# Tuning a Minibinder Against a Bacteroidales DUF4625 Protein

The target is a DUF4625 domain-containing protein from Bacteroidales. Its binding site spans loops, strands and a helix, mixing hydrophobic and charged side chains.

Target sequence: MKMKQIMIWMILAVGLSVGACHQTTVGYLLTENASYDPDTMYIRKTLDPELDAVRIENKAPWVSLALQGYEGTQQILFSVESVTSNQGEEAAAIFKKDLTIRGGGVLLYPLENDAKPGVYKVSVRLTNPGYSHVLRDAMTIIVE

Starting 64-residue binder: MKVYAKYYSDNEWKLVEAVVFEYQDKLFVAFRPDKDKYKEYVARIEDGIGQFPGLSKNISIIIQ

Co-folded model of the target and the binder:
Amino acid sequence: MKMKQIMIWMILAVGLSVGACHQTTVGYLLTENASYDPDTMYIRKTLDPELDAVRIENKAPWVSLALQGYEGTQQILFSVESVTSNQGEEAAAIFKKDLTIRGGGVLLYPLENDAKPGVYKVSVRLTNPGYSHVLRDAMTIIVE
Amino acid sequence: MKVYAKYYSDNEWKLVEAVVFEYQDKLFVAFRPDKDKYKEYVARIEDGIGQFPGLSKNISIIIQ
Repeated sequence: MKMKQIMIWMILAVGLSVGACHQTTVGYLLTENASYDPDTMYIRKTLDPELDAVRIENKAPWVSLALQGYEGTQQILFSVESVTSNQGEEAAAIFKKDLTIRGGGVLLYPLENDAKPGVYKVSVRLTNPGYSHVLRDAMTIIVE
Repeated sequence: MKVYAKYYSDNEWKLVEAVVFEYQDKLFVAFRPDKDKYKEYVARIEDGIGQFPGLSKNISIIIQ
């Protein structure tokens, strides 16, 4: 290999390395350790007048704790990806209609609702610039 | 950011994970003292102090 060819290959290798260093990641979103704790929450159709007094007086919703263990560049948006149920697709669709999610992954369900008693598996999506990840069956909501 | 409720129960002060949320222009805190499915507690926050039937009415909210 001639000296000119070696120099050309060295220049190309440096150029490729410099070009690769200019490629930046917009940000990141890590969800592999993300979970609710507890990952089960209960909605009671029959309210206790003493335990639920504040909830009844204010019509306050049922709520989860915040999602834990995720990390990423702000802003991280949360959405309900899907709901499945042992009571079938119609029940899951009715349930999903009233289910809301806020910042930090906090799930809210209205005190006054038409949810059929059953088990509802909720999948949550996290989205930021450049990334979107689904947590499959992240929360089990039991309507009693 | 993590939120905690500090409350008095069983002759001791306890600290548990909680959530603060707004609903219909009212502010609330909710928590589960022992992860029991039936002991989810909700209190309304007025003037920065939560009130809760069946516990000490002095519930403090700690943000970390």

Every structure here is a model and every binding outcome a prediction, not a measurement. Each mutant is built on the current lead, initially the starting binder, and compared with it.

## 1. K37S

Binder loop residue K37 rests against target Y42 and forms a salt bridge with target E144. Engineered into the starting binder, K37S is predicted to tighten binding, and this mutant becomes the current lead.

S37 only grazes Y42, but other binder residues gain target contacts: Y23 with K59, F28 with V54, and R32 with T40 through hydrogen bonding. The smaller side chain may let the binder settle more closely.

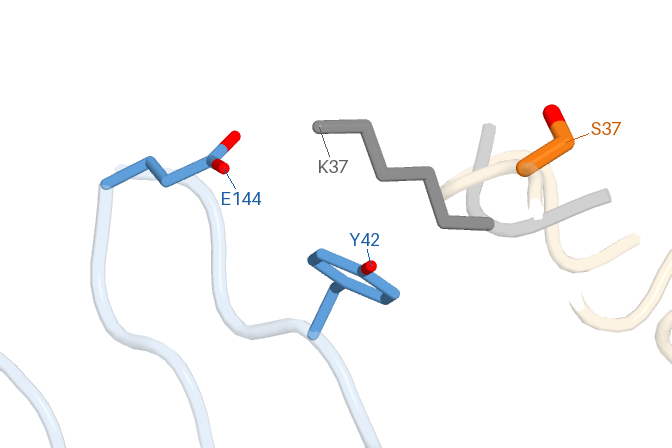
K37S is shown near target Y42 and E144, with the old side chain gray, the new one orange and target residues blue. The close-ups each come from a single predicted structure, whose polar contacts are dashed; some don't hold up in repeat predictions, and the text doesn't count them.

## 2. F28Y/E40G

Binder F28 lies against target V54, N58 and A60, while binder E40 pairs with target R55. With F28Y/E40G, the interaction is expected to be essentially unaffected, so the lead stays.

Y28 loses V54, and G40 trades the salt bridge for a hydrogen bond from its backbone to R55. That bridge appears dispensable, although the mutations could offset each other.

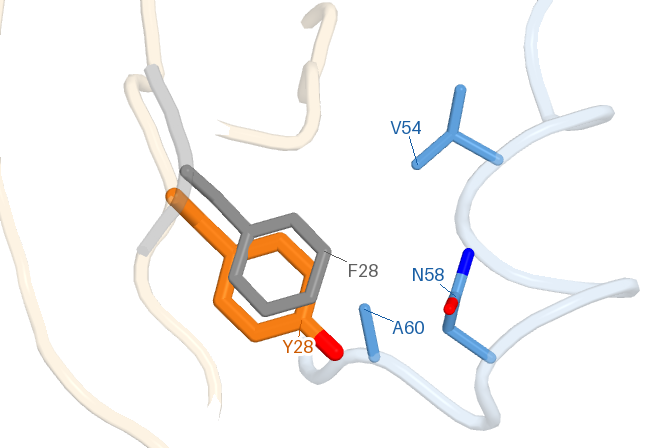
F28Y is shown with target V54, N58 and A60.

## 3. K2R

K2, on the binder's first strand, brushes target Q68. The bottom line on K2R is little change in predicted binding, and it is not kept.

R2 lies against Q68 and hydrogen-bonds to it. This bond may be worth little more than the bonds to water it replaces.

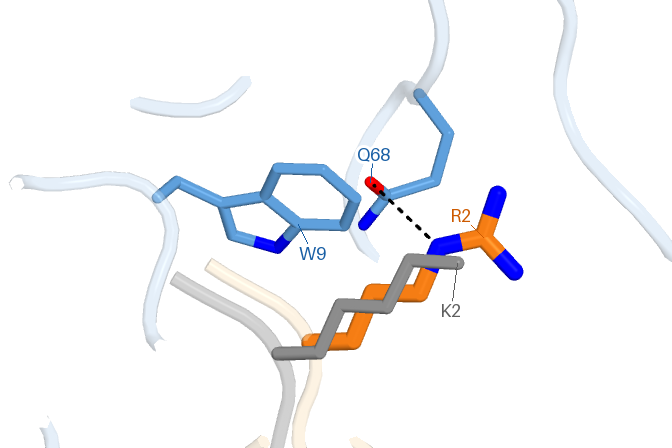
K2R is shown with target W9 and Q68.

## 4. A18I/K35L

In the binder's loops, A18 skims target L65, and K35 forms a salt bridge with target D37 while touching P38. For A18I/K35L, computed affinity declines sharply.

I18 still only skims L65, L35 finds no lasting contact, and binder R32 loses contacts with target T40 and Y42. Removing the charge pair is a plausible cause, though neither mutation is tested alone.

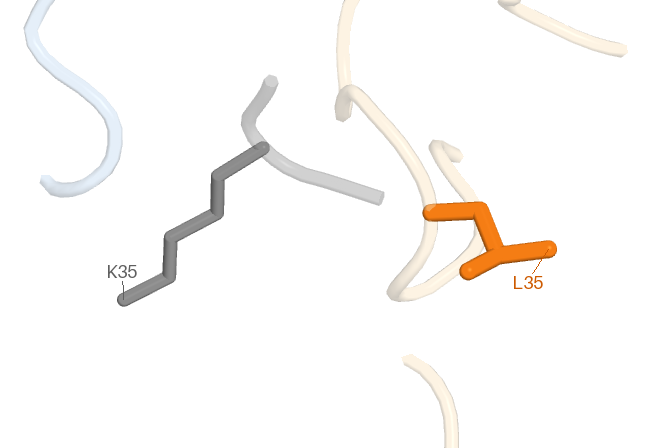
K35L is shown with the old binder laid onto the new pose.

## 5. K35N/Y38R

Binder K35 meets target D37 and P38, while nearby binder Y38 leans on target Y42 and R44. What K35N/Y38R produces in the model is roughly unaltered binding, so the lead stands.

N35 hydrogen-bonds to D37. R38 hydrogen-bonds to Y42 and forms a salt bridge with target E144. These polar contacts may compensate for those given up.

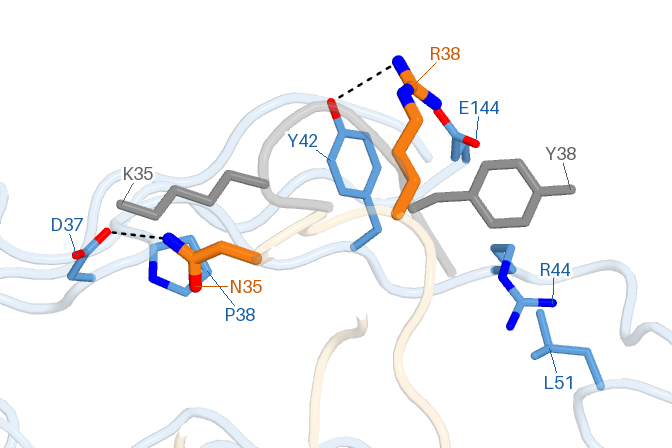
K35N/Y38R is shown with target D37, P38, Y42, R44 and E144.

## 6. V19Q

V19, on the binder's third strand, nestles against target L65 and V106. Introduced into the current lead, V19Q loosens predicted binding.

Q19 keeps both contacts, reaches target V63 and S64, and hydrogen-bonds to the backbone of target A66. Burying a polar amide among hydrophobic side chains probably costs more than these additions repay.

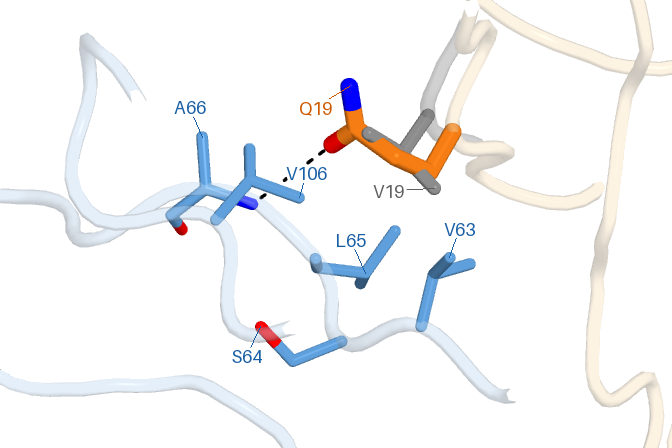
V19Q is shown with target V63, S64, L65, A66 and V106.

## 7. K26H/V42Q

On the binder's fourth and fifth strands, K26 hydrogen-bonds to target N58 and V42 sits against target V54 and R55. With K26H/V42Q, the interaction is predicted to be strongly disfavoured.

The mutant cannot be placed reliably on the target, so contacts cannot explain the loss or assign it to either mutation.

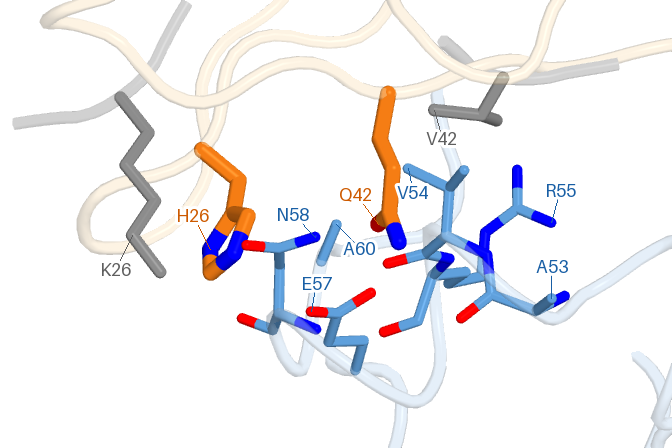
K26H/V42Q is laid onto the earlier design's pose, near target V54, R55 and N58.

## 8. Y38D/E40Q

In the binder's loop, Y38 rests on target Y42 and R44, and E40 forms a salt bridge with target R55. The bottom line on Y38D/E40Q is greatly improved predicted binding. Both mutations join K37S in the current lead.

Q40 hydrogen-bonds to R55 through both backbone and side chain, and also to the backbone of target V63. D38 touches target Y42 and E144, and its backbone bonds to R44. Binder V19 and F52 gain contacts with target V63 and V54, respectively.

Glutamine's amide both donates and accepts hydrogen bonds, and the resulting network may outweigh the repulsion between D38 and E144. The credit belongs to the pair.

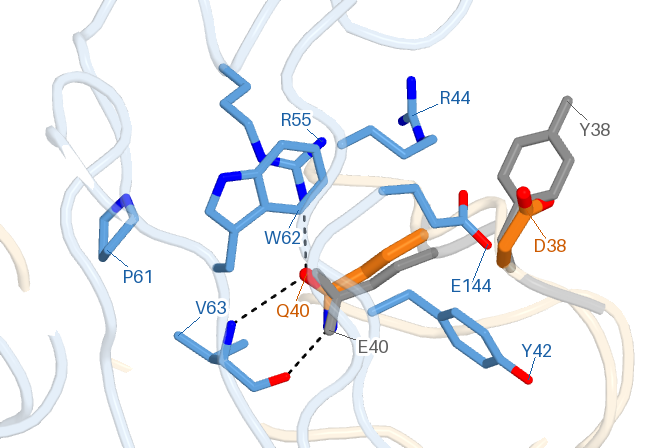
Y38D/E40Q is shown with target Y42, R44, R55, V63 and E144.

## 9. K2R/V19Q

Binder K2 now lies against target Q68, and binder V19 against target V63, L65 and V106. For K2R/V19Q, modelled affinity falls steeply.

R2 hardly reaches Q68, while Q19 again bonds to the backbone of target A66. Given the earlier single mutants, glutamine in the hydrophobic patch is the likelier cause.

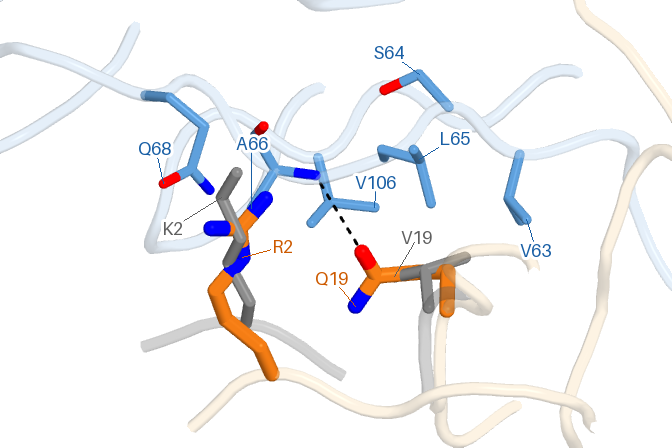
K2R/V19Q is shown with target V63, L65, A66, Q68 and V106.

## 10. V19Q/D38R

Binder V19 occupies the hydrophobic patch, and binder D38 contacts target Y42, R44 and E144. What V19Q/D38R produces is much weaker predicted binding.

Q19 bonds to the backbone of target A66, and R38 gains a salt bridge with E144 but loses the backbone bond to R44. This pair alone cannot separate the two effects.

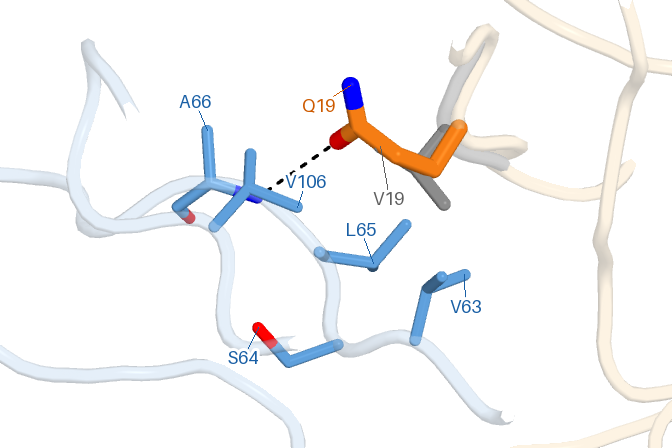
V19Q is shown with target V63, S64, L65, A66 and V106.

## 11. D38R

Binder D38 touches target Y42, bonds through its backbone to target R44, and sits near the like charge of target E144. Placed alone in the current lead, D38R loosens computed binding.

R38 turns the apparent repulsion into a salt bridge, yet the bond to R44 disappears. Loop geometry may matter more here than charge matching.

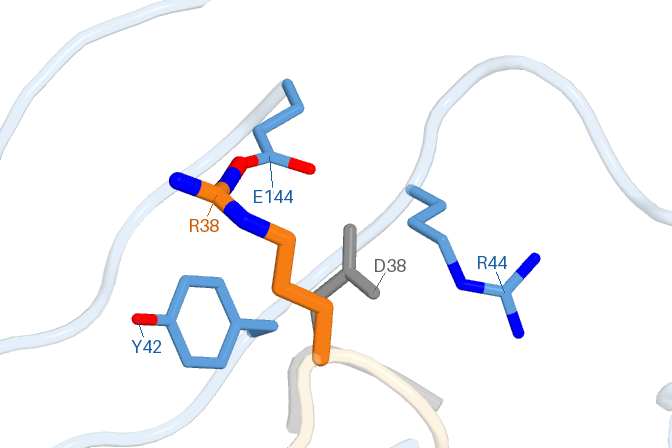
D38R is shown with target Y42, R44 and E144.

## 12. S37P

Binder S37 makes only glancing contact with target Y42. With S37P, the interaction is expected to be heavily disfavoured.

P37 presses against Y42, but binder R32 loses that contact and binder F52 leaves target V54. Proline restricts the backbone and removes its amide hydrogen, which may distort the loop.

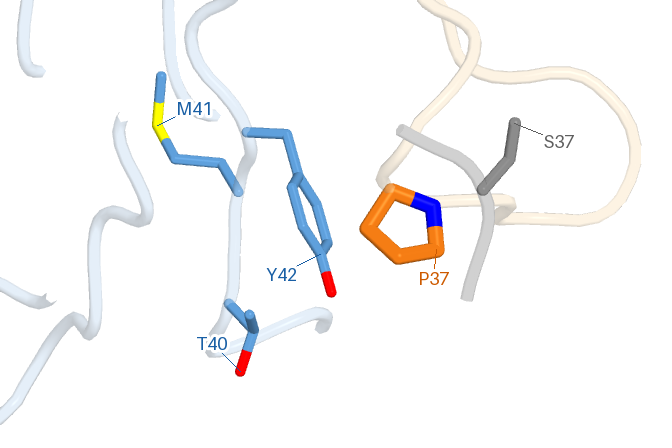
S37P is shown with target T40, M41 and Y42.

## 13. S37P/D38R

Binder S37 grazes target Y42, while binder D38 meets target Y42, R44 and E144. The bottom line on S37P/D38R is far poorer predicted binding.

Both new residues touch Y42, and R38 pairs with E144 while keeping the backbone bond to R44. However, binder R32 loses contacts with target T40 and Y42, and binder K35 loses its bridge to target D37, again suggesting a disturbed loop.

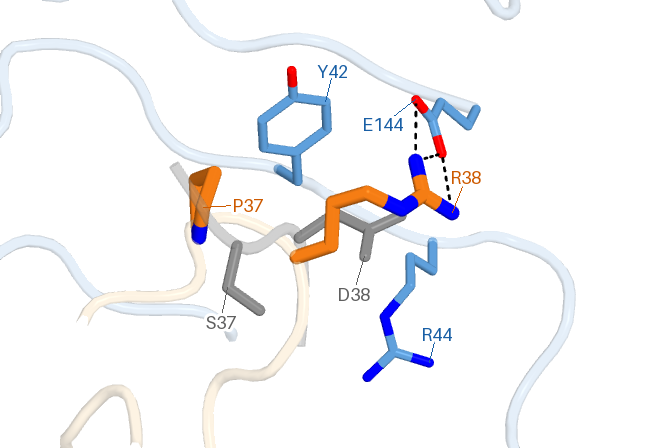
S37P/D38R is shown with target Y42, R44 and E144.

## 14. V19Q/Y23F

On the binder's third strand, V19 covers the hydrophobic patch and Y23 rests on target A60 and P61. For V19Q/Y23F, computed affinity drops markedly.

F23 keeps both contacts and adds target K59, while Q19 again brings its amide into the patch. V19Q is the likelier cause, leaving the effect of Y23F unresolved.

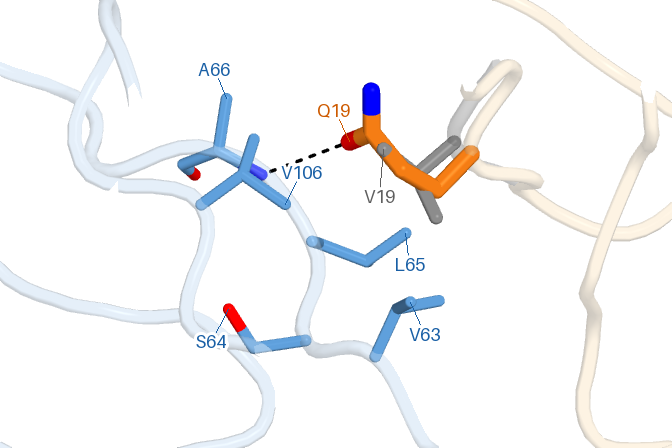
V19Q is shown with target V63, S64, L65, A66 and V106.

## 15. V19Q

This mutation now comes alone in the lead carrying Y38D/E40Q, where binder V19 touches target V63, L65 and V106. What V19Q produces here is far weaker modelled binding.

Q19 retains those neighbours and bonds to the backbone of target A66, while binder K2 and F52 lose their hold on target Q68 and L51. This mutation could by itself account for the large losses in mutants 9, 10 and 14.

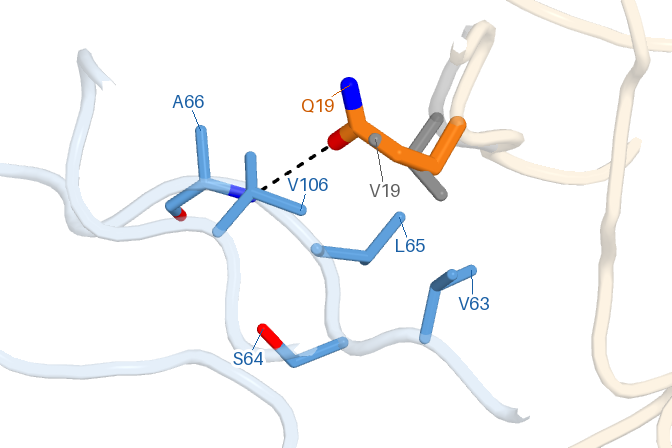
V19Q is shown with target V63, S64, L65, A66 and V106.

## 16. K35G/R44K

Binder K35 engages target D37 and P38, while the binder's own R44, on its fifth strand, brushes target V54 and N58. Built into the current lead, K35G/R44K is predicted to loosen binding greatly.

K44 keeps the same faint contacts, but G35 has no stable partner. The lost salt bridge and a floppier loop are plausible causes, though R44K may contribute.

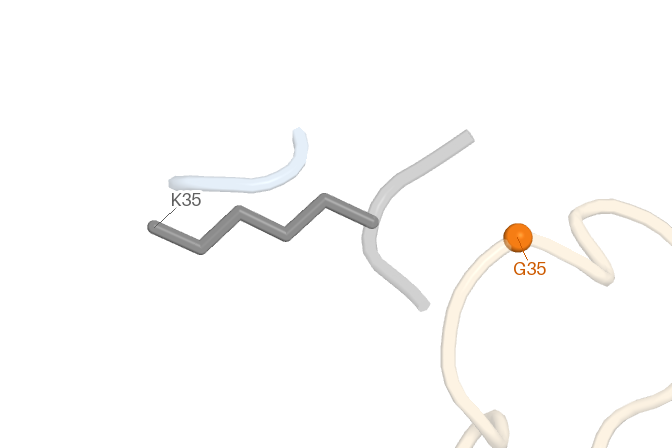
K35G is shown with the old binder laid onto the new pose.

## 17. M1A/K26Q

Binder M1 lightly touches target Q68, and binder K26 hydrogen-bonds to target N58. With M1A/K26Q, the modelled interaction is strongly disfavoured.

A1 makes no lasting contact, and Q26 scarcely reaches N58. The binder shifts, parting its V19 from target V106 and its F28 from target V54. K26 may help fix the orientation, but its role is not isolated.

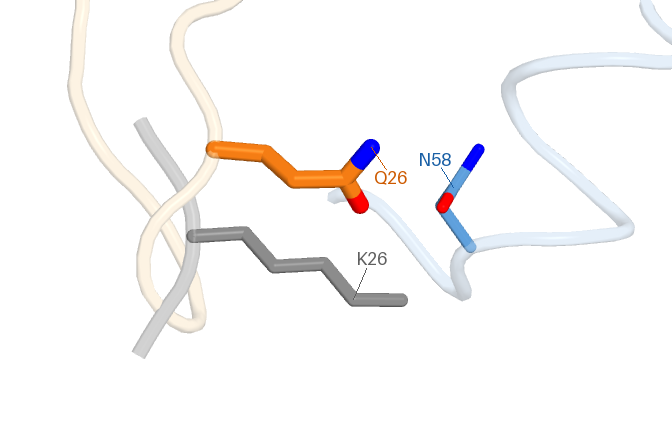
K26Q is shown with target N58.

## What this target wants

The best design is mutant 8, carrying K37S/Y38D/E40Q, with a confidently modelled interface and far better predicted binding than the start.

Final sequence: MKVYAKYYSDNEWKLVEAVVFEYQDKLFVAFRPDKDSDKQYVARIEDGIGQFPGLSKNISIIIQ

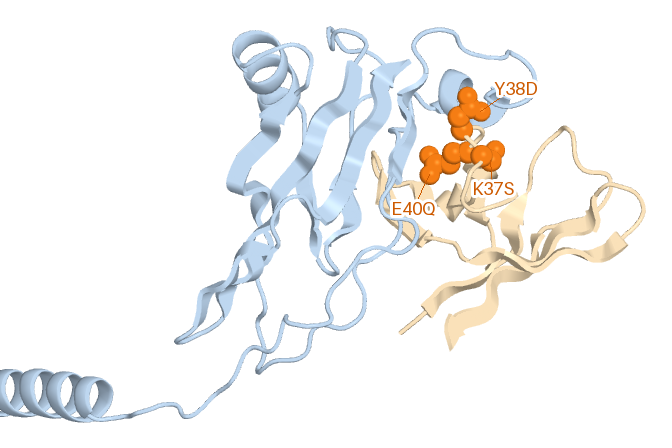
The final complex is shown with the target pale blue, the binder pale orange and the mutated side chains as orange spheres.

The predictions favour a hydrophobic strand face. Binder V19 covers target V63, L65 and V106, while the binder's aromatic F21, Y23 and F28 extend the contact over target P61, A60 and V54.

In the binder's loop, they favour a small serine at 37 and aspartate at 38 together with glutamine at 40, which bonds to target R55 and the V63 backbone. Binder R32 adds bonds to target T40. Less certainly, since the evidence comes from double mutants, they favour a polar partner for target D37 at 35, lysine at 26 for target N58, and valine at 42 against target R55.

They disfavour glutamine at binder position 19, proline at 37 and arginine in place of D38, even though each gains an attractive local contact.